The binder covers a patch of loops and short helices on an adenylyltransferase/cytidyltransferase family protein from the Asgard group of archaea. This surface mixes charged side chains and exposed backbone with a few hydrophobic residues. The binder is a helical miniprotein of 64 residues.

Target sequence: MEDLTTRNKEPTHSKKKTFFVSTPPPKKTTKKRILVFGTFDIIHPAHLRFLYEAHKSIEKTPHELVVVLSRDSSIQRIKGHSPVFNEEQRLKVMSCLRLVDYARLGNEGKDYFQVILEVKPDVIVLGYDQLAEPQPLLDFINKHNLSIRLLRLPKYESGDLTSSSEVREKVLEIINNSSKRGHTLPKQEK

Starting binder: DDDLDEDEKFILAFLTDQVKGYLEAEGLADEPTYENIYDYFKKHQDFSEKQAKKYAKRVLKKLQ

Structure prediction before any mutation:
């Protein structure tokens, strides 16, 4: 029984790599590396605006953007519900966005800083409300003698459906307006 | 209630920091209210109602 190497050997089935983000991260070249963090559940225009503006933070310098995704367990613990897409699904979606050069899951638990050593960014771009008190990160950077710039983007206004809450609320409206579904369980607060 | 476990105390400190950033960006840092913080958690951070109520109350207390 010999195997068949076909065109079906495409990396599309490297979901195992998507399912397990490999460590160490891709080899760093001469490009500047931008790191952003987020959940990126149901992708909406505000997500794309944030990624676009992160690219613009490094003007004409050759660069790449790396996304680190929140783990499902952290989302459940902090926000009190599961995301619409689990972490493997969110990883797959983010890995296919043209604006994203590389995506991976964050580390389990509170090893937040370890992922920074694995990605080796030159720039970390924060949303307007991320790490407003950056002292723990600054201490980590100093202790490890890292050369990383921290940049903060402003809060952007970008029209309707600009948060996961708004998207989820809209979906719930659609569902509740459909015909009955035998047993509708309404205990989802927005 | 003040019987938060160790993880919840850490989460509270983290969320208090996030809320400070939000309030500053909105020009509301001098006037934190339960409603502003609750809306942030519900509308911008997609918290369940239970978690938004829980942490909005506690974050407000930390900011006062």
């Amino acid at each position: 029984m010999e195997d068949l190497t076909t065109r079906n050997k495409e990396p599309t089935h490297s979901k195992k790599k998507t399912f397990f983000v490999s460590t160490p991260p891709p080899k760093k070249t001469t490009k500047k590396r931008i790191l952003v963090f987020g959940t990126f559940d149901i992708i909406h225009p505000a997500h794309l605006r944030f990624l676009y503006e992160a690219h613009k933070s490094i003007e004409k310098t050759p660069h790449e953007l790396v996304v680190v995704l929140s783990r499902d367990s952290s989302i459940q613990r902090i926000k009190g519900h599961s995301p619409v897409f689990n972490e493997e699904q969110r990883l797959k979606v983010m890995s296919c966005l043209r604006l994203v050069d590389y995506a991976r899951l964050g580390n389990e638990g509170k090893d937040y800083f370890q992922v920074i050593l694995e990605v080796k960014p030159d720039v970390i771009v924060l949303g307007y409300d991320q790490l407003a008190e950056p002292q723990p990160l600054l201490d980590f950077i100093n202790k490890h003698n890292l050369s990383i710039r921290l940049l903060r983007l402003p809060k952007y206004e970008s029209g309707d459906l600009t948060s996961s809450s708004e998207v989820r609320e809209k979906v719930l409206e659609i569902i509740n307006n459909s015909s009955k579904r035998g047993h509708t369980l309404p205990k989802q607060e927005k | 209630d003040d019987d938060l476990d160790e993880d919840e105390k850490f989460i509270l400190a983290f969320l208090t920091d996030q809320v400070k950033g939000y309030l500053e960006a909105e020009g509301l840092a001098d006037e934190p209210t339960y409603e502003n913080i609750y809306d942030y958690f519900k509308k911008h951070q997609d918290f369940s109602e239970k978690q938004a109520k829980k942490y909005a109350k506690r974050v407000l207390k930390k900011l006062q």

Every structure here is a computed model, and every binding outcome is a prediction drawn from those models. Mutations are always in the binder, and each mutant is built on and compared with the baseline, the best design so far.

D46->N/F47->S changes the loop between the binder's second and third helices. D46 hydrogen-bonds to target H81 and forms a salt bridge with R168, while F47 rests on target I78 and K79. Predicted affinity falls, and the mutant has no reliable placement. Losing the charge, the aromatic ring or both could be responsible.

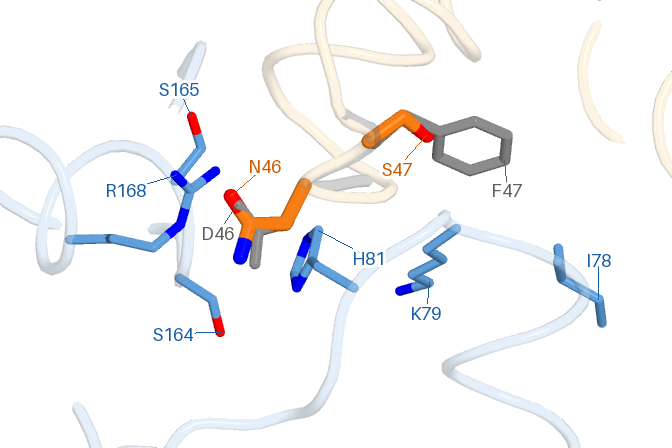
D46->N/F47->S overlaid on the baseline pose near target I78, K79, H81 and R168, with old side chains gray, new ones orange and target residues blue. Throughout, dashed lines are the polar contacts of just the one model drawn; only those that persist from model to model count as bonds in the text.

In Y22->V/K42->W, the original tyrosine grazes target Y128 and D129, and the lysine bonds through its backbone to target S165. The pair is predicted to weaken binding, and the model settles on no clear complex. Tryptophan has the same backbone groups as lysine, so the old contacts offer little explanation.

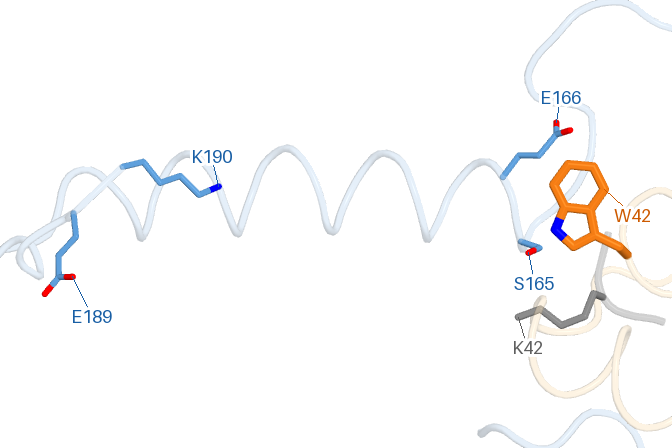
K42->W with target S165, E166, E189 and K190.

D17->Q/Y40->R replaces two hydrogen-bonding residues. D17 binds the backbone of target A132 and E133, close to E133's like charge, and Y40 binds target D129. Predicted affinity drops, with the pose left uncertain. Both changes look electrostatically favorable, so the longer side chains may simply fit poorly.

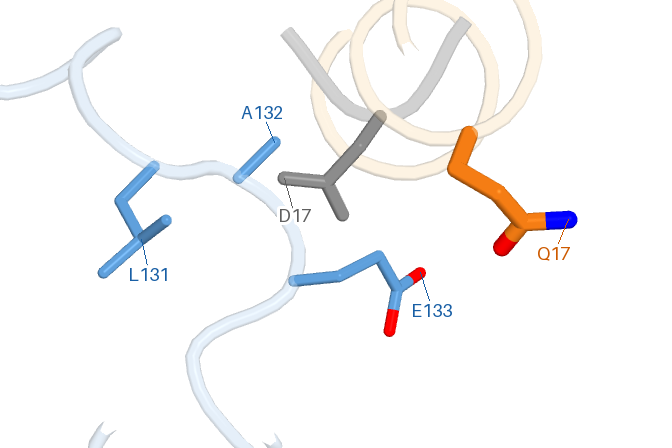
D17->Q beside target L131, A132 and E133.

Q45->E/F47->L/E49->D returns to the binder's loop. The backbone of Q45 bonds to target K79, F47 lies against target I78 and K79, and E49 has no lasting contact. Binding is predicted to weaken, and no dependable pose emerges. Leucine may not match the ring's broad surface, though the other mutations could also contribute.

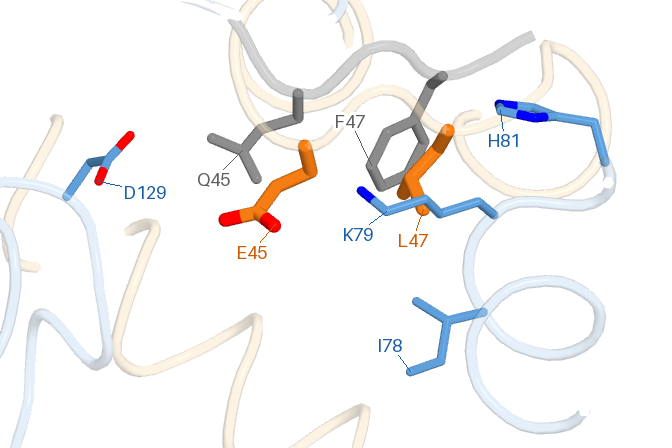
F47->L and Q45->E with target I78, K79, H81 and D129.

Y22->F/Y40->F/E49->Q removes two hydroxyls and a charge. Y22 only brushes the target, Y40 hydrogen-bonds to target D129, and E49 makes no steady contact. Predicted affinity falls and the docking is unresolved. Phenylalanine cannot make the bond to D129, which is one plausible cost.

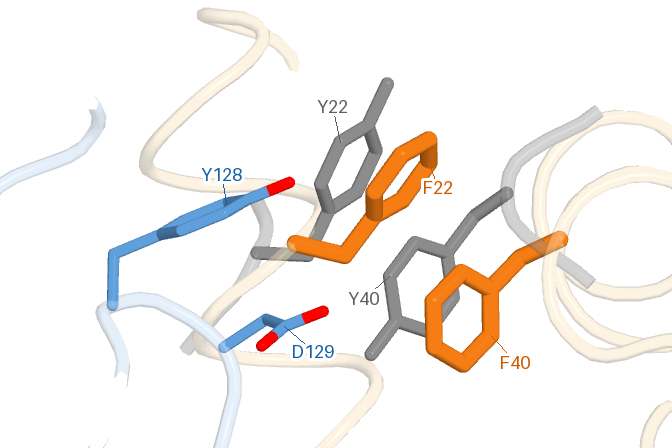
Y40->F and Y22->F near target Y128 and D129.

D7->R/I11->E/D17->I runs along the binder's first helix. D7 touches target K110, I11 sits against target R77 and I78, and D17 bonds to the backbone of target A132 and E133. The set is predicted to weaken binding, with no trustworthy pose. Each change has a possible cost: a positive charge near K110, a charge against hydrophobic I78, and a side chain unable to hydrogen-bond.

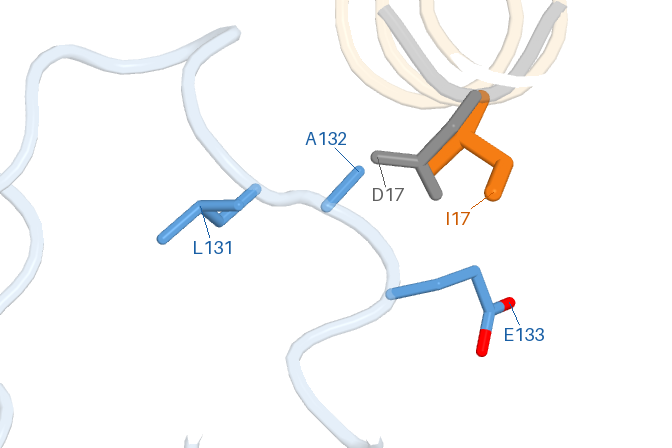
D17->I overlaid on the baseline pose at target L131, A132 and E133.

K42->V/S48->M alters the backbone partner of target S165 and a serine that bonds to the backbone of target K79 while lying against G80. Predicted affinity declines, and the binder's position becomes unclear. Methionine probably suits this close, polar approach less well than serine, but its effect cannot be separated from valine's.

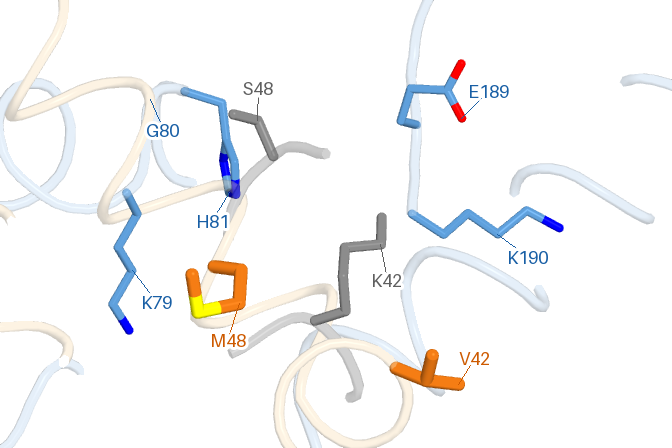
S48->M/K42->V overlaid on the baseline pose with target K79, G80, H81, E189 and K190.

D46->E/Y55->I lengthens the acid that engages target H81 and R168 and replaces a tyrosine that skims target I78. Binding is predicted to weaken, without a convincing complex. Since the charge is preserved, aspartate's reach may matter too, or Y55 may help support the binder's fold.

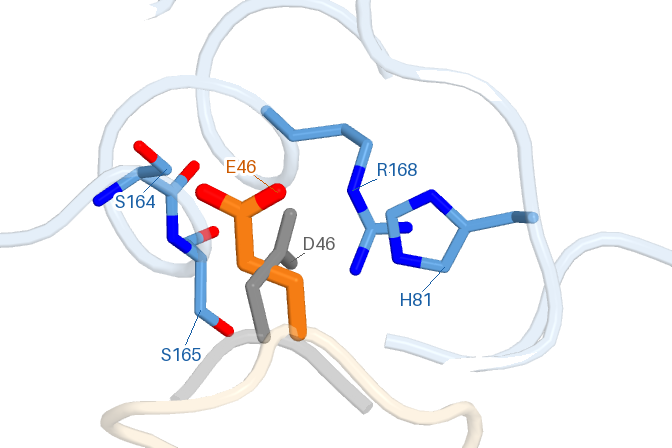
D46->E overlaid on the baseline pose with target H81, S164, S165 and R168.

I11->E/E49->K exchanges the isoleucine against target R77 and I78 and reverses a charge with no stable partner on the target. Predicted affinity falls, and the model cannot place the binder with confidence. Both mutants carrying E11 fare this way, suggesting that nonpolar contact is worth more here than a possible pairing with R77.

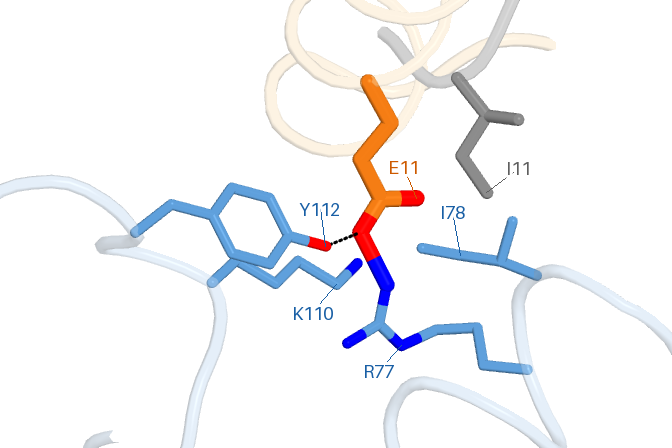
I11->E among target R77, I78, K110 and Y112.

In Q18->K/G21->A/F47->Y, the old glutamine lightly touches target D129, the glycine grazes target Y128 and A132, and the phenylalanine covers target I78 and K79. The combination is predicted to weaken binding and yields no firm pose. An added methyl or hydroxyl could crowd the interface.

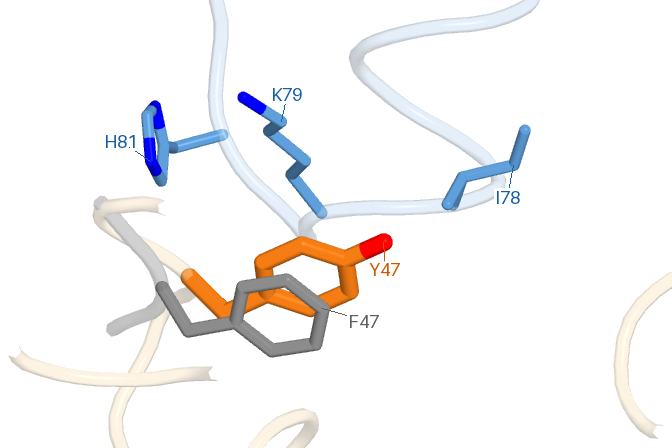
F47->Y against target I78, K79 and H81.

D17->E/Y55->G extends the acid bonded to the backbone of target A132 and E133 and removes the ring at the edge of target I78. Predicted affinity goes down, and the placement is doubtful. Glutamate keeps a like charge near E133, while glycine may loosen the binder's third helix.

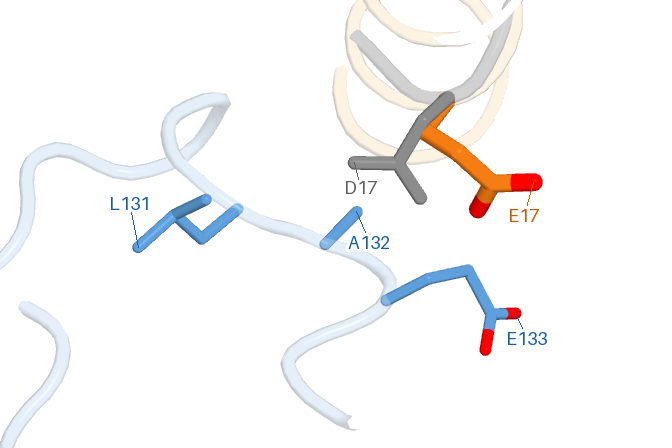
D17->E overlaid on the baseline pose beside target L131, A132 and E133.

F10->W/F47->Y enlarges two rings, the first resting on target K110 and the second on target I78 and K79. Binding is again predicted to weaken, with no well-defined complex. Serine, leucine and tyrosine at position 47 all appear in losing mutants, which hints at a preference for phenylalanine, although none is tested alone.

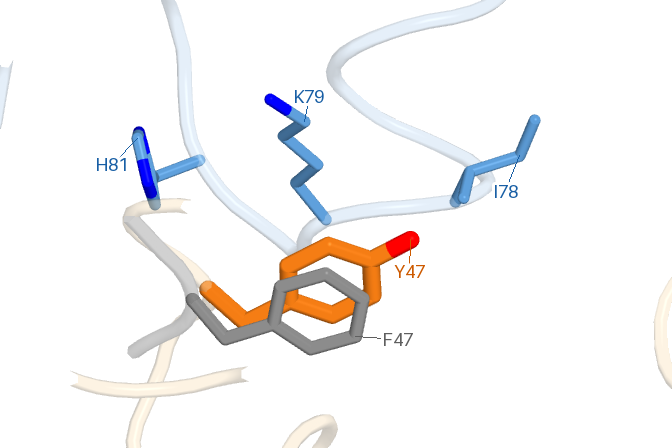
F47->Y with target I78, K79 and H81.

E6->D/F10->Q/D17->S revisits the first helix. E6 has no steady contact, F10 leans on target K110, and D17 bonds to the backbone of target A132 and E133. Predicted affinity rises sharply, and this mutant becomes the baseline. S17 keeps the backbone hydrogen bonds without the like charge, and binder Q18 now rests on target D129. Neither D6 nor Q10 holds a target contact. A small, neutral hydrogen-bond donor at position 17 would explain why serine fares better than glutamine, isoleucine or glutamate, but the gain belongs to the mutations together.

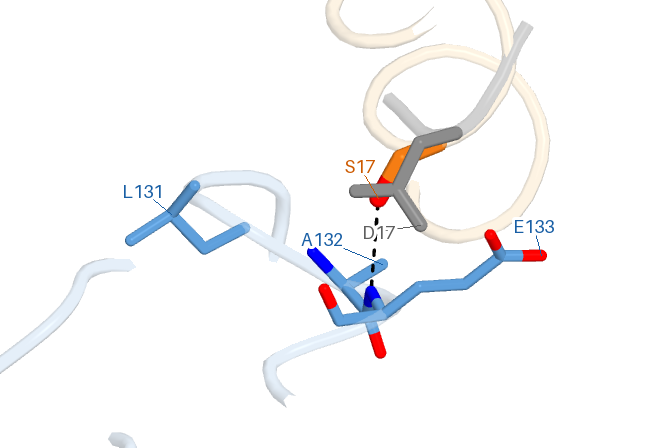
D17->S beside target L131, A132 and E133.

A13->Y/Q51->N changes an alanine with no lasting target contact and a glutamine that bonds to the backbone of target R77 and I78 while touching K79 and G80. The pair is predicted to strengthen binding and is carried into the baseline. Y13 lies against target P136, and binder L15 now meets target I78. N51 retains the bond to I78 and the contact with K79 but gives up R77 and G80. Aromatic rings pack well on proline, so added nonpolar contact is a likely contributor, though neither mutation is isolated.

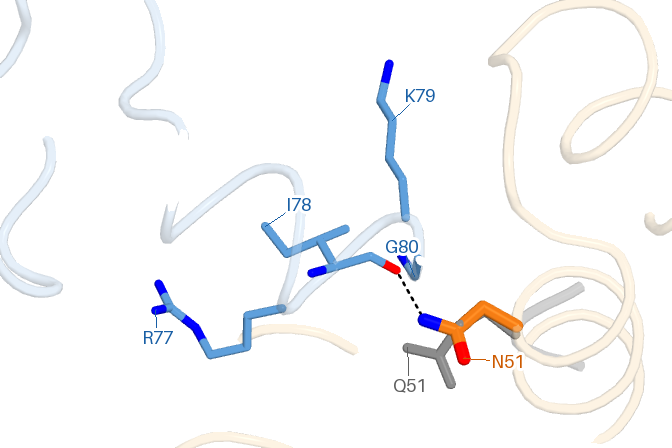
Q51->N with target R77, I78, K79 and G80.

L15->Q/K43->M replaces the leucine against target I78 and a lysine whose backbone bonds to target S163 and S165. Predicted affinity falls steeply, so the baseline stands. Q15 hardly reaches I78, while M43 keeps the bond to S163, loses the one to S165 and touches target E169. Binder I11 and A25 lose contact with target R77 and K155, respectively. New contacts from binder Y40 and Q45 to target D129 apparently do not compensate. Poorer coverage of I78 may be the cause, as may the loss of a positive charge near E169.

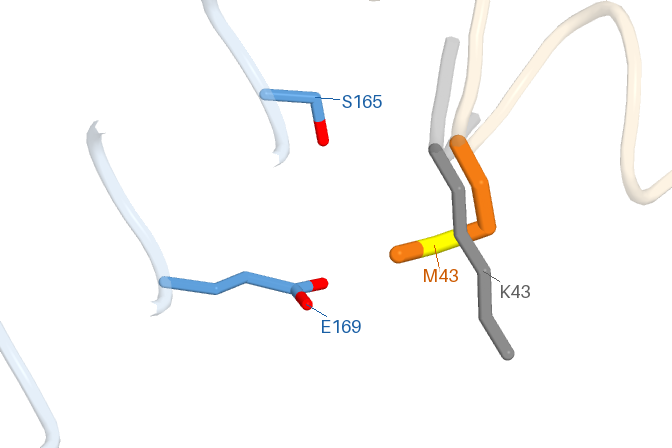
K43->M near target S165 and E169.

The best design overall carries E6->D/F10->Q/A13->Y/D17->S/Q51->N. It has a confidently modelled interface and is predicted to bind far more strongly than the starting binder.

Final binder: DDDLDDDEKQILYFLTSQVKGYLEAEGLADEPTYENIYDYFKKHQDFSEKNAKKYAKRVLKKLQ

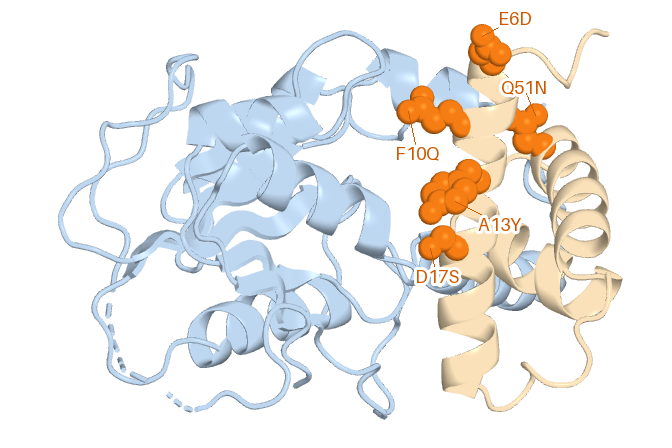
The final complex, with the target pale blue, the binder pale orange and the side chains that differ from the start as orange spheres.

The predictions favor a binder that covers target I78 and its neighbors with hydrophobic side chains, here I11, L15 and F47. Aromatic residues suit the other nonpolar spots, with binder Y13 on target P136, F14 on L131 and Y22 on Y128. Exposed target backbone appears to want compact polar partners: binder S17 at A132 and E133, S48 at K79, and N51 at I78. The backbone of binder K42, K43, Q45 and D46 adds hydrogen bonds to target S163, S165, K79 and H81, and the Y40 hydroxyl serves target D129. Opposite charges complete the modelled interface, pairing binder D7 with target R77 and K110, K20 with E133, E26 with K155, and D46 with R168.

Because every mutant combines changes, the cautions for single positions are inferences. The predictions lean against an acidic or larger side chain at binder position 17, polar replacements at 11 and 15, and bulk at 48. They also favor leaving Y40, K43, D46 and F47 as they are, since even conservative substitutions at 40, 46 and 47 accompany weaker predicted binding.